Side-chain changes in a nanobody against a HigA family antidote protein

The starting design was a nanobody modelled against an addiction module antidote protein of the HigA family, from Azospirillum thermophilum.

Target sequence: MIGPNPPVHPGEILREEFLVPLNLTAYAVARDCHVPRTRIERLSRCEGPVTADTALRLGRYFGTGPEFWMNLQSLYDLAMAAQAATDIGAIAPRAA

Starting nanobody: QVQLQESGGGLVQAGGSLRLSCAASGSISSNAKMGWYRQAPGKLRELVAAIYIQGLIFYADSVKGRFTISRDNAKNTVYLQMNSLKAEDTAVYYCNARDKKGGDNYQYWGQGTQVTVSS

Predicted complex (target, then binder):
């Protein structure tokens, strides 16, 4: 089983674990991360992936490090791919 | 209805250790995120550590190497082992859980437990 079901987008984590609990707006985060407001707004609405540039900035800003955000994106991508794929179970493990 | 109950706070000398526990009661999924925030008097709340089942563990830079978060899924309990405590760790520590049900996010908060680190 890979990731939550339904899958958790990194933008949901940004909104629900950082913006809401810390009483921050996407606008304030964008301003302080030196990026256009729409970048953080779209991410918080789960519109598009966390890029490496965004991960570096959010990692610095929130003290998480950039890998936190990239790992969230990777888990999301794996969960989405696992839900879409119908033939993964047909692959015999080589060592088996 | 989900309730979170923290325990393990208290007074400790600098360099010492405490272990916080947070037990979740009620209907919470095994996939729910659990974590710890803290707030010192006159300061803004900050995320300290979070853990996901089968997932990523987060630590704030200020606690890396000193704090360890862990989870006992059978007990629906999350722990925060706090070692090498410093005066700046003094705060109320809040357990938090976020559970996604039917597309909606549900946030749950404990009442908080005081941690005081004396010199």
């Amino acid at each position: 089983m890979i990731g939550p079901n339904p899958p958790v987008h990194p933008g949901e984590i940004l909104r629900e674990e950082f913006l809401v609990p810390l009483n921050l707006t996407a606008y304030a985060v964008a301003r302080d991360c030196h990026v256009p407001r729409t970048r953080i707004e779209r991410l918080s609405r789960c519109e598009g992936p966390v890029t490496a540039d965004t991960a570096l900035r959010l990692g610095r800003y929130f003290g998480t490090g950039p890998e936190f955000w990239m790992n969230l994106q990777s888990l999301y991508d794996l969960a989405m791919a696992a839900q879409a794929a119908t033939d993964i179970g047909a692959i015999a493990p080589r060592a088996a | 209805q989900v309730q979170l109950q923290e325990s393990g706070g208290g007074l400790v000398q600098a360099g010492g250790s405490l272990r916080l526990s947070c037990a979740a009661s009620g209907s919470i999924s095994s996939n729910a995120k659990m974590g710890w925030y803290r707030q010192a008097p006159g300061k803004l709340r900050e995320l300290v550590a979070a853990i996901y089942i089968q997932g990523l563990i987060f630590y704030a830079d200020s606690v890396k190497g000193r704090f360890t978060i862990s989870r006992d899924n059978a007990k629906n309990t999350v722990y925060l082992q706090m070692n090498s405590l410093k005066a700046e760790d003094t705060a109320v520590y809040y357990c938090n859980a976020r559970d996604k049900k039917g597309g909606d996010n549900y946030q749950y908060w404990g009442q908080g437990t005081q941690v005081t680190v004396s010199s």

All structures and binding outcomes here were predicted by computer, not measured. Numbering runs sequentially along each chain, with no antibody scheme.

The binder's K33, R98, K100, N105 and Q107 met an acidic helical stretch containing target E12, E16 and E17. Its CDR2 residues Y52, L56 and F58 lay against target I13, L72 and F68 respectively, while its framework covered target F18, P21 and L22. Each round changed the best design so far, which I call the reference.

Round 1 was Y52V/K100F/N105Y, and my read is a probable loss in affinity. Binder Y52 had rested on target I13, while K100 had made a salt bridge and N105 a hydrogen bond with target E12. The variant could not be placed reliably, so its contacts are unknown, but phenylalanine cannot replace that charge pairing.

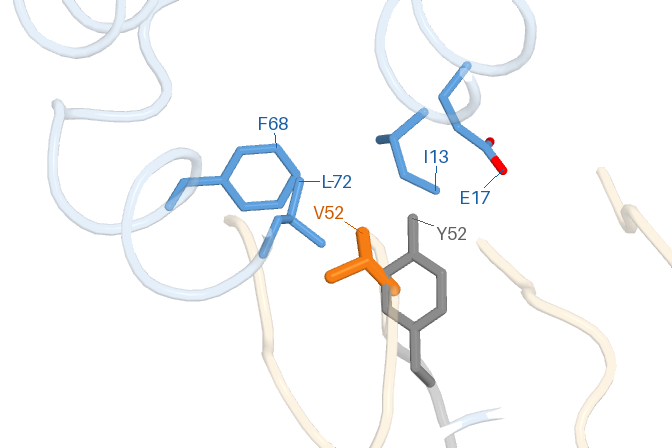
Y52V overlaid on the earlier design's pose near target I13, E17, F68 and L72, with the old side chain gray, the new one orange and target residues blue. Throughout, dashed lines are the polar contacts of just the one model drawn; the text counts only contacts that most of the models share.

Carrying F58A/Q107H in round 2, the binder was predicted to bind better than the reference. Binder Q107 had hydrogen-bonded to the backbone of target E16; the histidine bonded to E16 and also lay against it and V20. Alanine at 58 kept target F68 but gave up T64, whose backbone now bonded to binder K64. Either change could have helped, and both were carried forward.

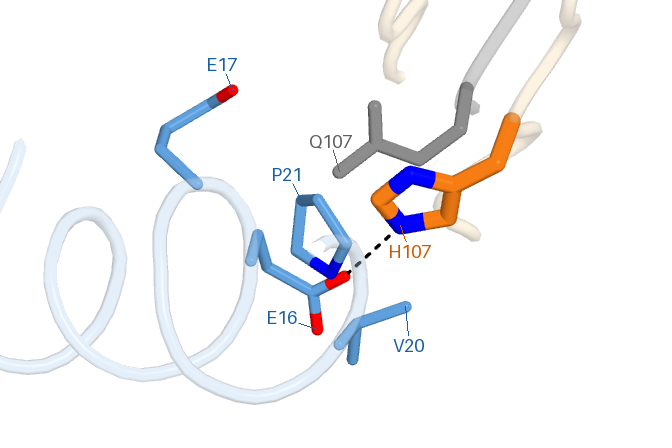
Q107H beside target E16, E17, V20 and P21.

In round 3, Q54E/R98H made essentially no difference to predicted binding. Binder H98 traded the arginine's salt bridges with target E12 and E17 for a hydrogen bond to E17, still leaning on E16 and E17. Binder 54 went from grazing target P4 and L75 to touching G3 and P4. The reference stayed, though the salt bridges at 98 looked dispensable.

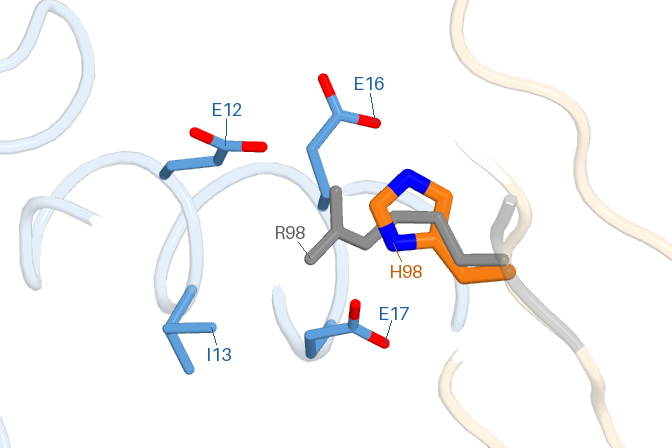
R98H beside target E12, I13, E16 and E17.

With I53F/D104E in round 4, the modelled binder held the target more tightly. Binder I53 had touched target P4 and V8, and the larger ring also reached L72 and L75. Position 104 had no lasting contact either way, so the added hydrophobic packing is my tentative explanation. This became the reference.

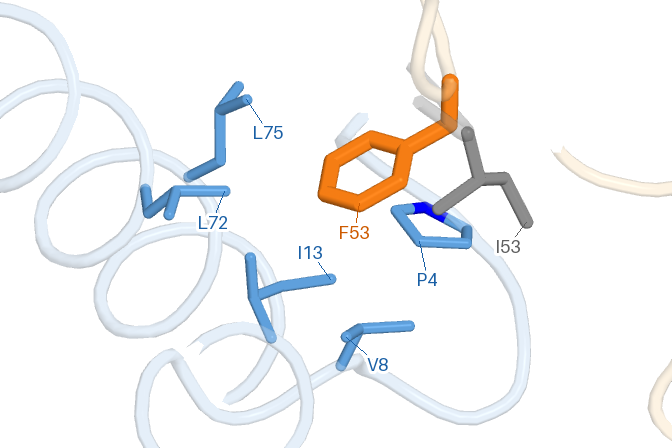
I53F among target P4, V8, I13, L72 and L75.

My read on round 5, F53I/R98H, is probably no real difference in affinity. Binder I53 retained only target V8, and H98 again replaced salt bridges with a hydrogen bond to target E17. The contacts don't explain why losing the ring cost nothing, which tempers my reading of round 4. Neither change was kept.

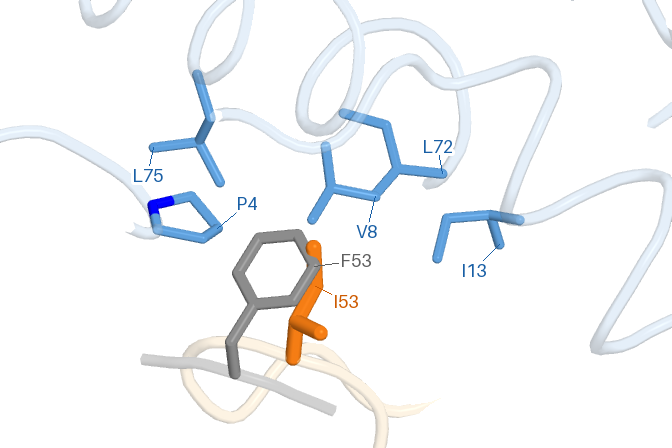
F53I among target P4, V8, I13, L72 and L75.

Carrying Y52G/R98G/K100F in round 6, the binder was expected to bind far worse, and no dependable pose emerged. The glycines removed binder Y52's packing against target I13, E17 and F68 and R98's salt bridges, while K100F removed the other charge paired with target E12. The damage can't be assigned to any one of them.

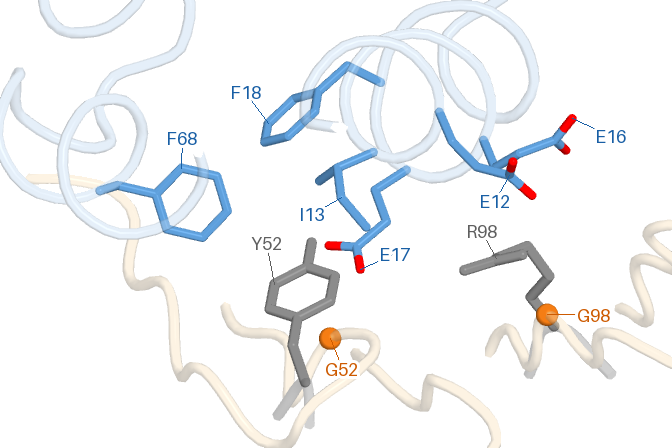
R98G and Y52G with target E12, I13, E16, E17, F18 and F68.

In round 7, K33R/L56R made computed binding much weaker. Binder R33 preserved the lysine's salt bridge to target E17. Binder R56, however, left the leucine's place against target F68 and L72 and touched only L75, and neighbouring F53 lost target P4 and L72. I suspect a charged side chain suited this greasy patch poorly.

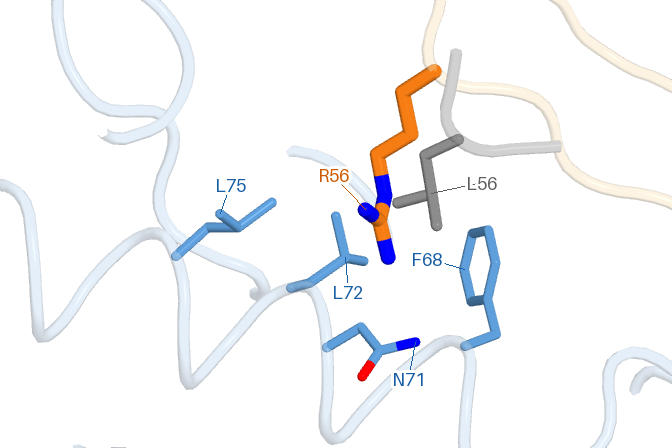
L56R facing target F68, N71, L72 and L75.

With L56V/Y59T in round 8, the predicted grip was looser. The shorter valine at binder 56 still reached target F68 but no longer L72. Binder 59 only brushed target G63 and T64 before and after, so lost reach at 56 seems the likelier cause.

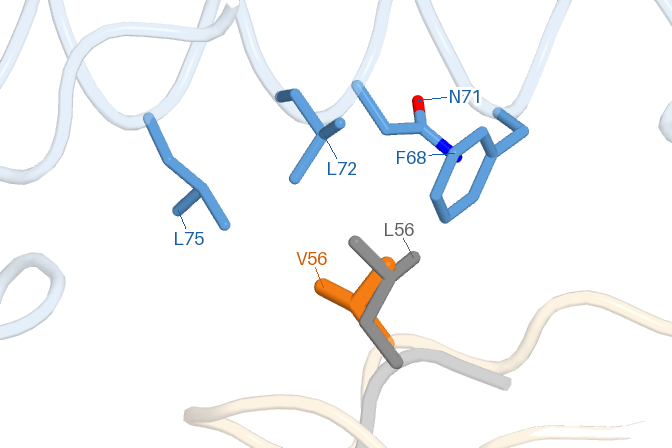
L56V facing target F68, N71, L72 and L75.

For round 9, L56Y/N105D/H107Q, my read is a probable large loss in affinity. Binder Y56 actually extended the leucine's contacts to target N71 and L75, with a hydrogen bond to N71. But binder 105 exchanged its hydrogen bond to target E16 for a negative charge near E12, and Q107 lost the histidine's hold on E16 and V20. Trouble along the acidic helix may have outweighed anything the ring offered.

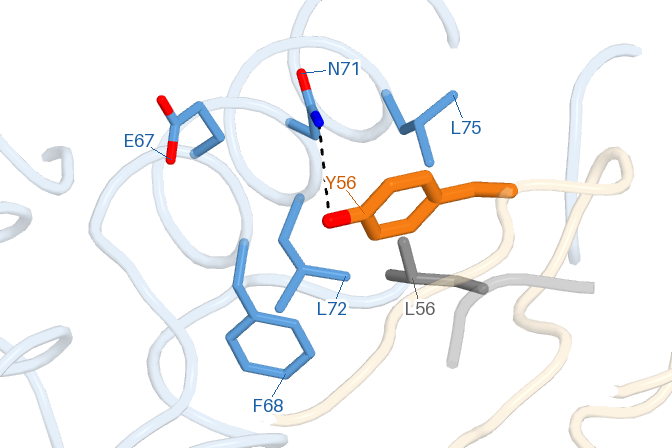
L56Y facing target E67, F68, N71, L72 and L75.

Carrying Y52F/Q54E in round 10, the binder was predicted to outperform the reference. Binder F52 kept target I13, E17 and F68 and added F18, while position 54 let go of target G3. Dropping the hydroxyl plausibly let the ring settle into largely nonpolar surroundings, though that change wasn't tested alone. Both were carried forward.

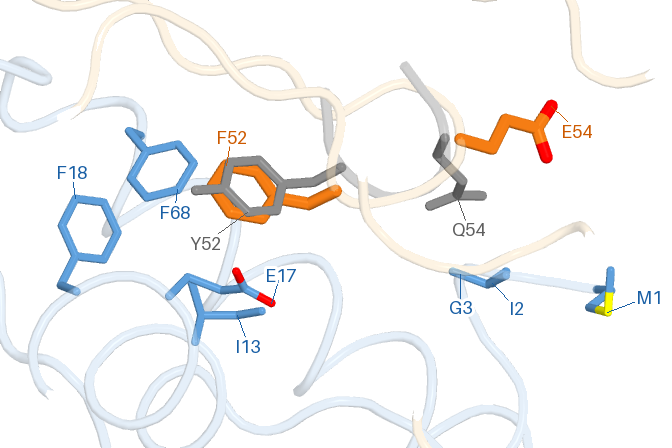
Y52F and Q54E with target M1, I2, G3, I13, E17, F18 and F68.

In round 11, L56F/R98H/D99E made predicted binding stronger. Binder F56 spread from the leucine's partners, target F68 and L72, onto N71 and L75. H98 again hydrogen-bonded to target E17 in place of the salt bridges, and binder 99 stayed out of steady contact. Since R98H had appeared in two neutral variants, I lean toward the ring as the reason. All three entered the reference.

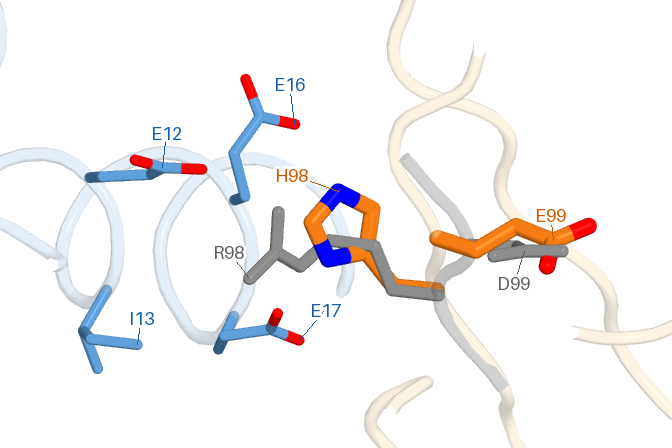
R98H and D99E near target E12, I13, E16 and E17.

With F56L/H98R/N105T in round 12, the modelled binder held on far more loosely. Binder L56 lost target N71 and L75, and T105 still touched target E16 but lacked the asparagine's hydrogen bond. Restoring R98's salt bridges to target E12 and E17 evidently did not compensate.

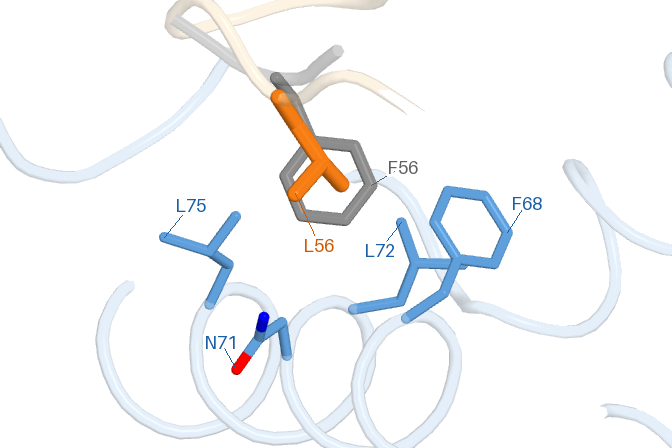
F56L facing target F68, N71, L72 and L75.

My read on round 13, F56A/H98K/H107R, is probably a steep drop in affinity. Binder K98 and R107 turned hydrogen-bonding positions into salt bridges with target E17 and E16 respectively, but A56 merely grazed target L72. I infer that extra charge pairing could not replace the ring's packing.

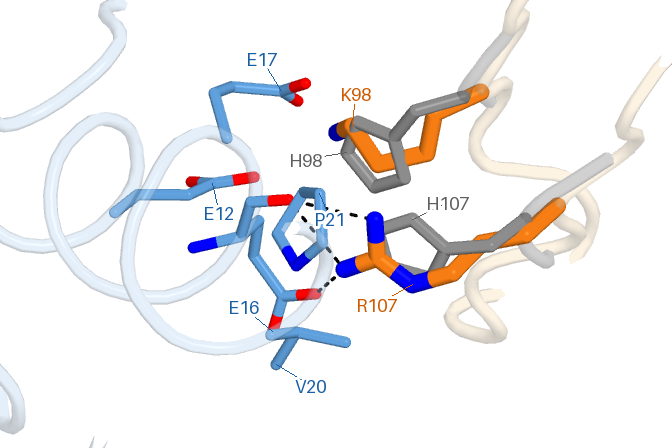
H107R and H98K with target E12, E16, E17, V20 and P21.

Carrying N96D/H107N in round 14, the binder was expected to bind far worse. Binder N96 had hardly met target E17, and the aspartate put a like charge beside it. Binder N107 lost the histidine's hydrogen bond to target E16 and its contact with V20. Repulsion and lost contact could both have contributed.

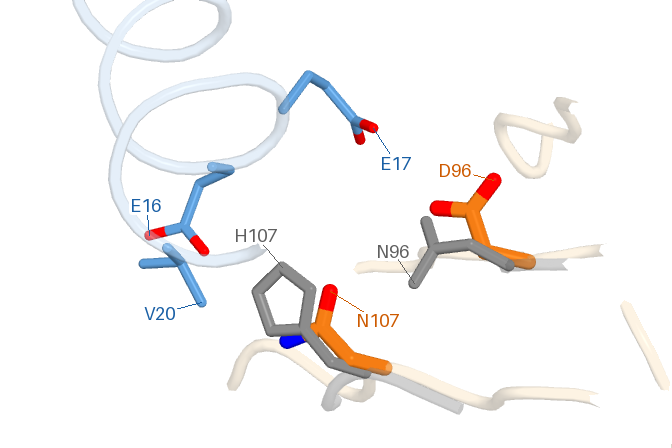
H107N and N96D with target E16, E17 and V20.

In round 15, F53I/F56L made computed binding weaker. Binder 53 swapped target P4, L72 and L75 for V8, and binder 56 fell back to target F68 and L72. Neither now covered L75. Given the neutral result in round 5, I suspect 56 mattered more.

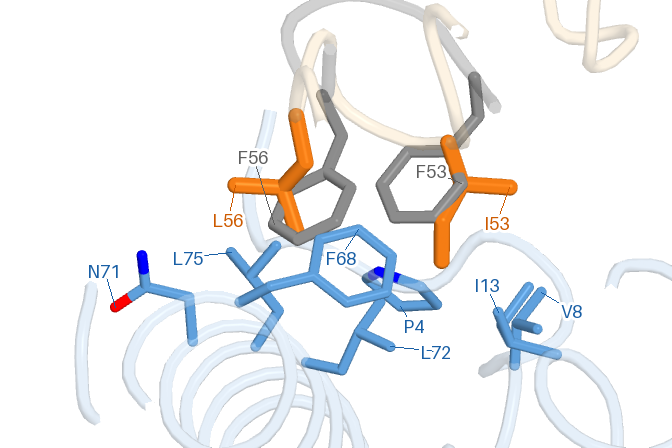
F56L and F53I with target P4, V8, I13, F68, N71, L72 and L75.

With F56S/A58Y in round 16, the predicted hold was much looser. Binder S56 kept none of the ring's contacts. Binder Y58 retained target F68 and added packing and a backbone hydrogen bond at T64, but binder D61 lost its packing on target G63, and H107 lost V20. The uncovered hydrophobic patch was probably costly, and bulk at 58 may also have shifted the fit.

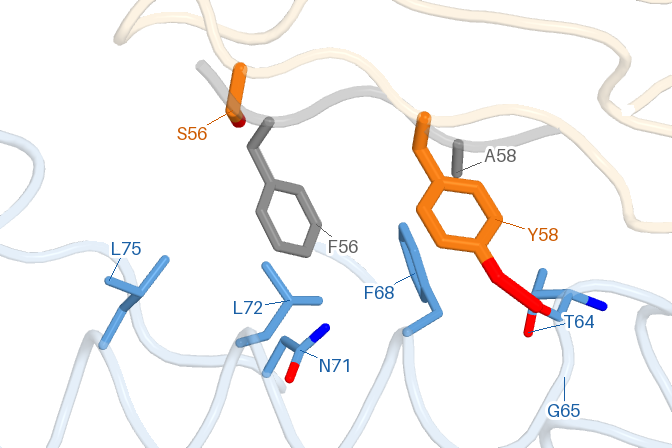
F56S and A58Y with target T64, G65, F68, N71, L72 and L75.

The best design overall came from round 11 and carried Y52F/I53F/Q54E/L56F/F58A/R98H/D99E/D104E/Q107H. It had a confidently modelled interface and was predicted to bind far better than the start.

Final nanobody: QVQLQESGGGLVQAGGSLRLSCAASGSISSNAKMGWYRQAPGKLRELVAAIFFEGFIAYADSVKGRFTISRDNAKNTVYLQMNSLKAEDTAVYYCNAHEKKGGENYHYWGQGTQVTVSS

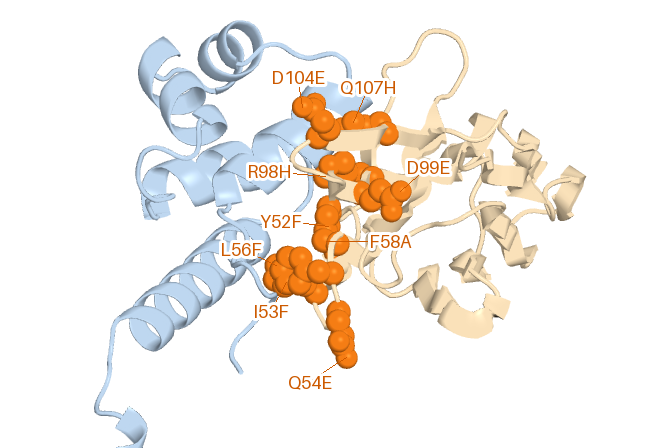
The whole final complex, with the target pale blue, the binder pale orange and side chains that differ from the start as orange spheres.

For this target, the predictions favor hydrophobic rings in CDR2: binder F52 against target I13, F18 and F68, and F56 across target F68, N71, L72 and L75. F53 beside them has weaker support, and alanine sufficed at 58. Along the acidic helix they favor binder H107 on target E16 and V20, N105 bonding to E16, and histidine or arginine at 98, with K33 and K100 retained opposite E17 and E12. The framework contacts from binder Y37, R45, L47, D61 and W109 were present in the best design but never directly tested.

The predictions argue against small or charged side chains at binder 56, stripping the ring from 52, and acids at 96 or 105 beside the target's glutamates. Every round combined changes, so these preferences are inferences from patterns across variants.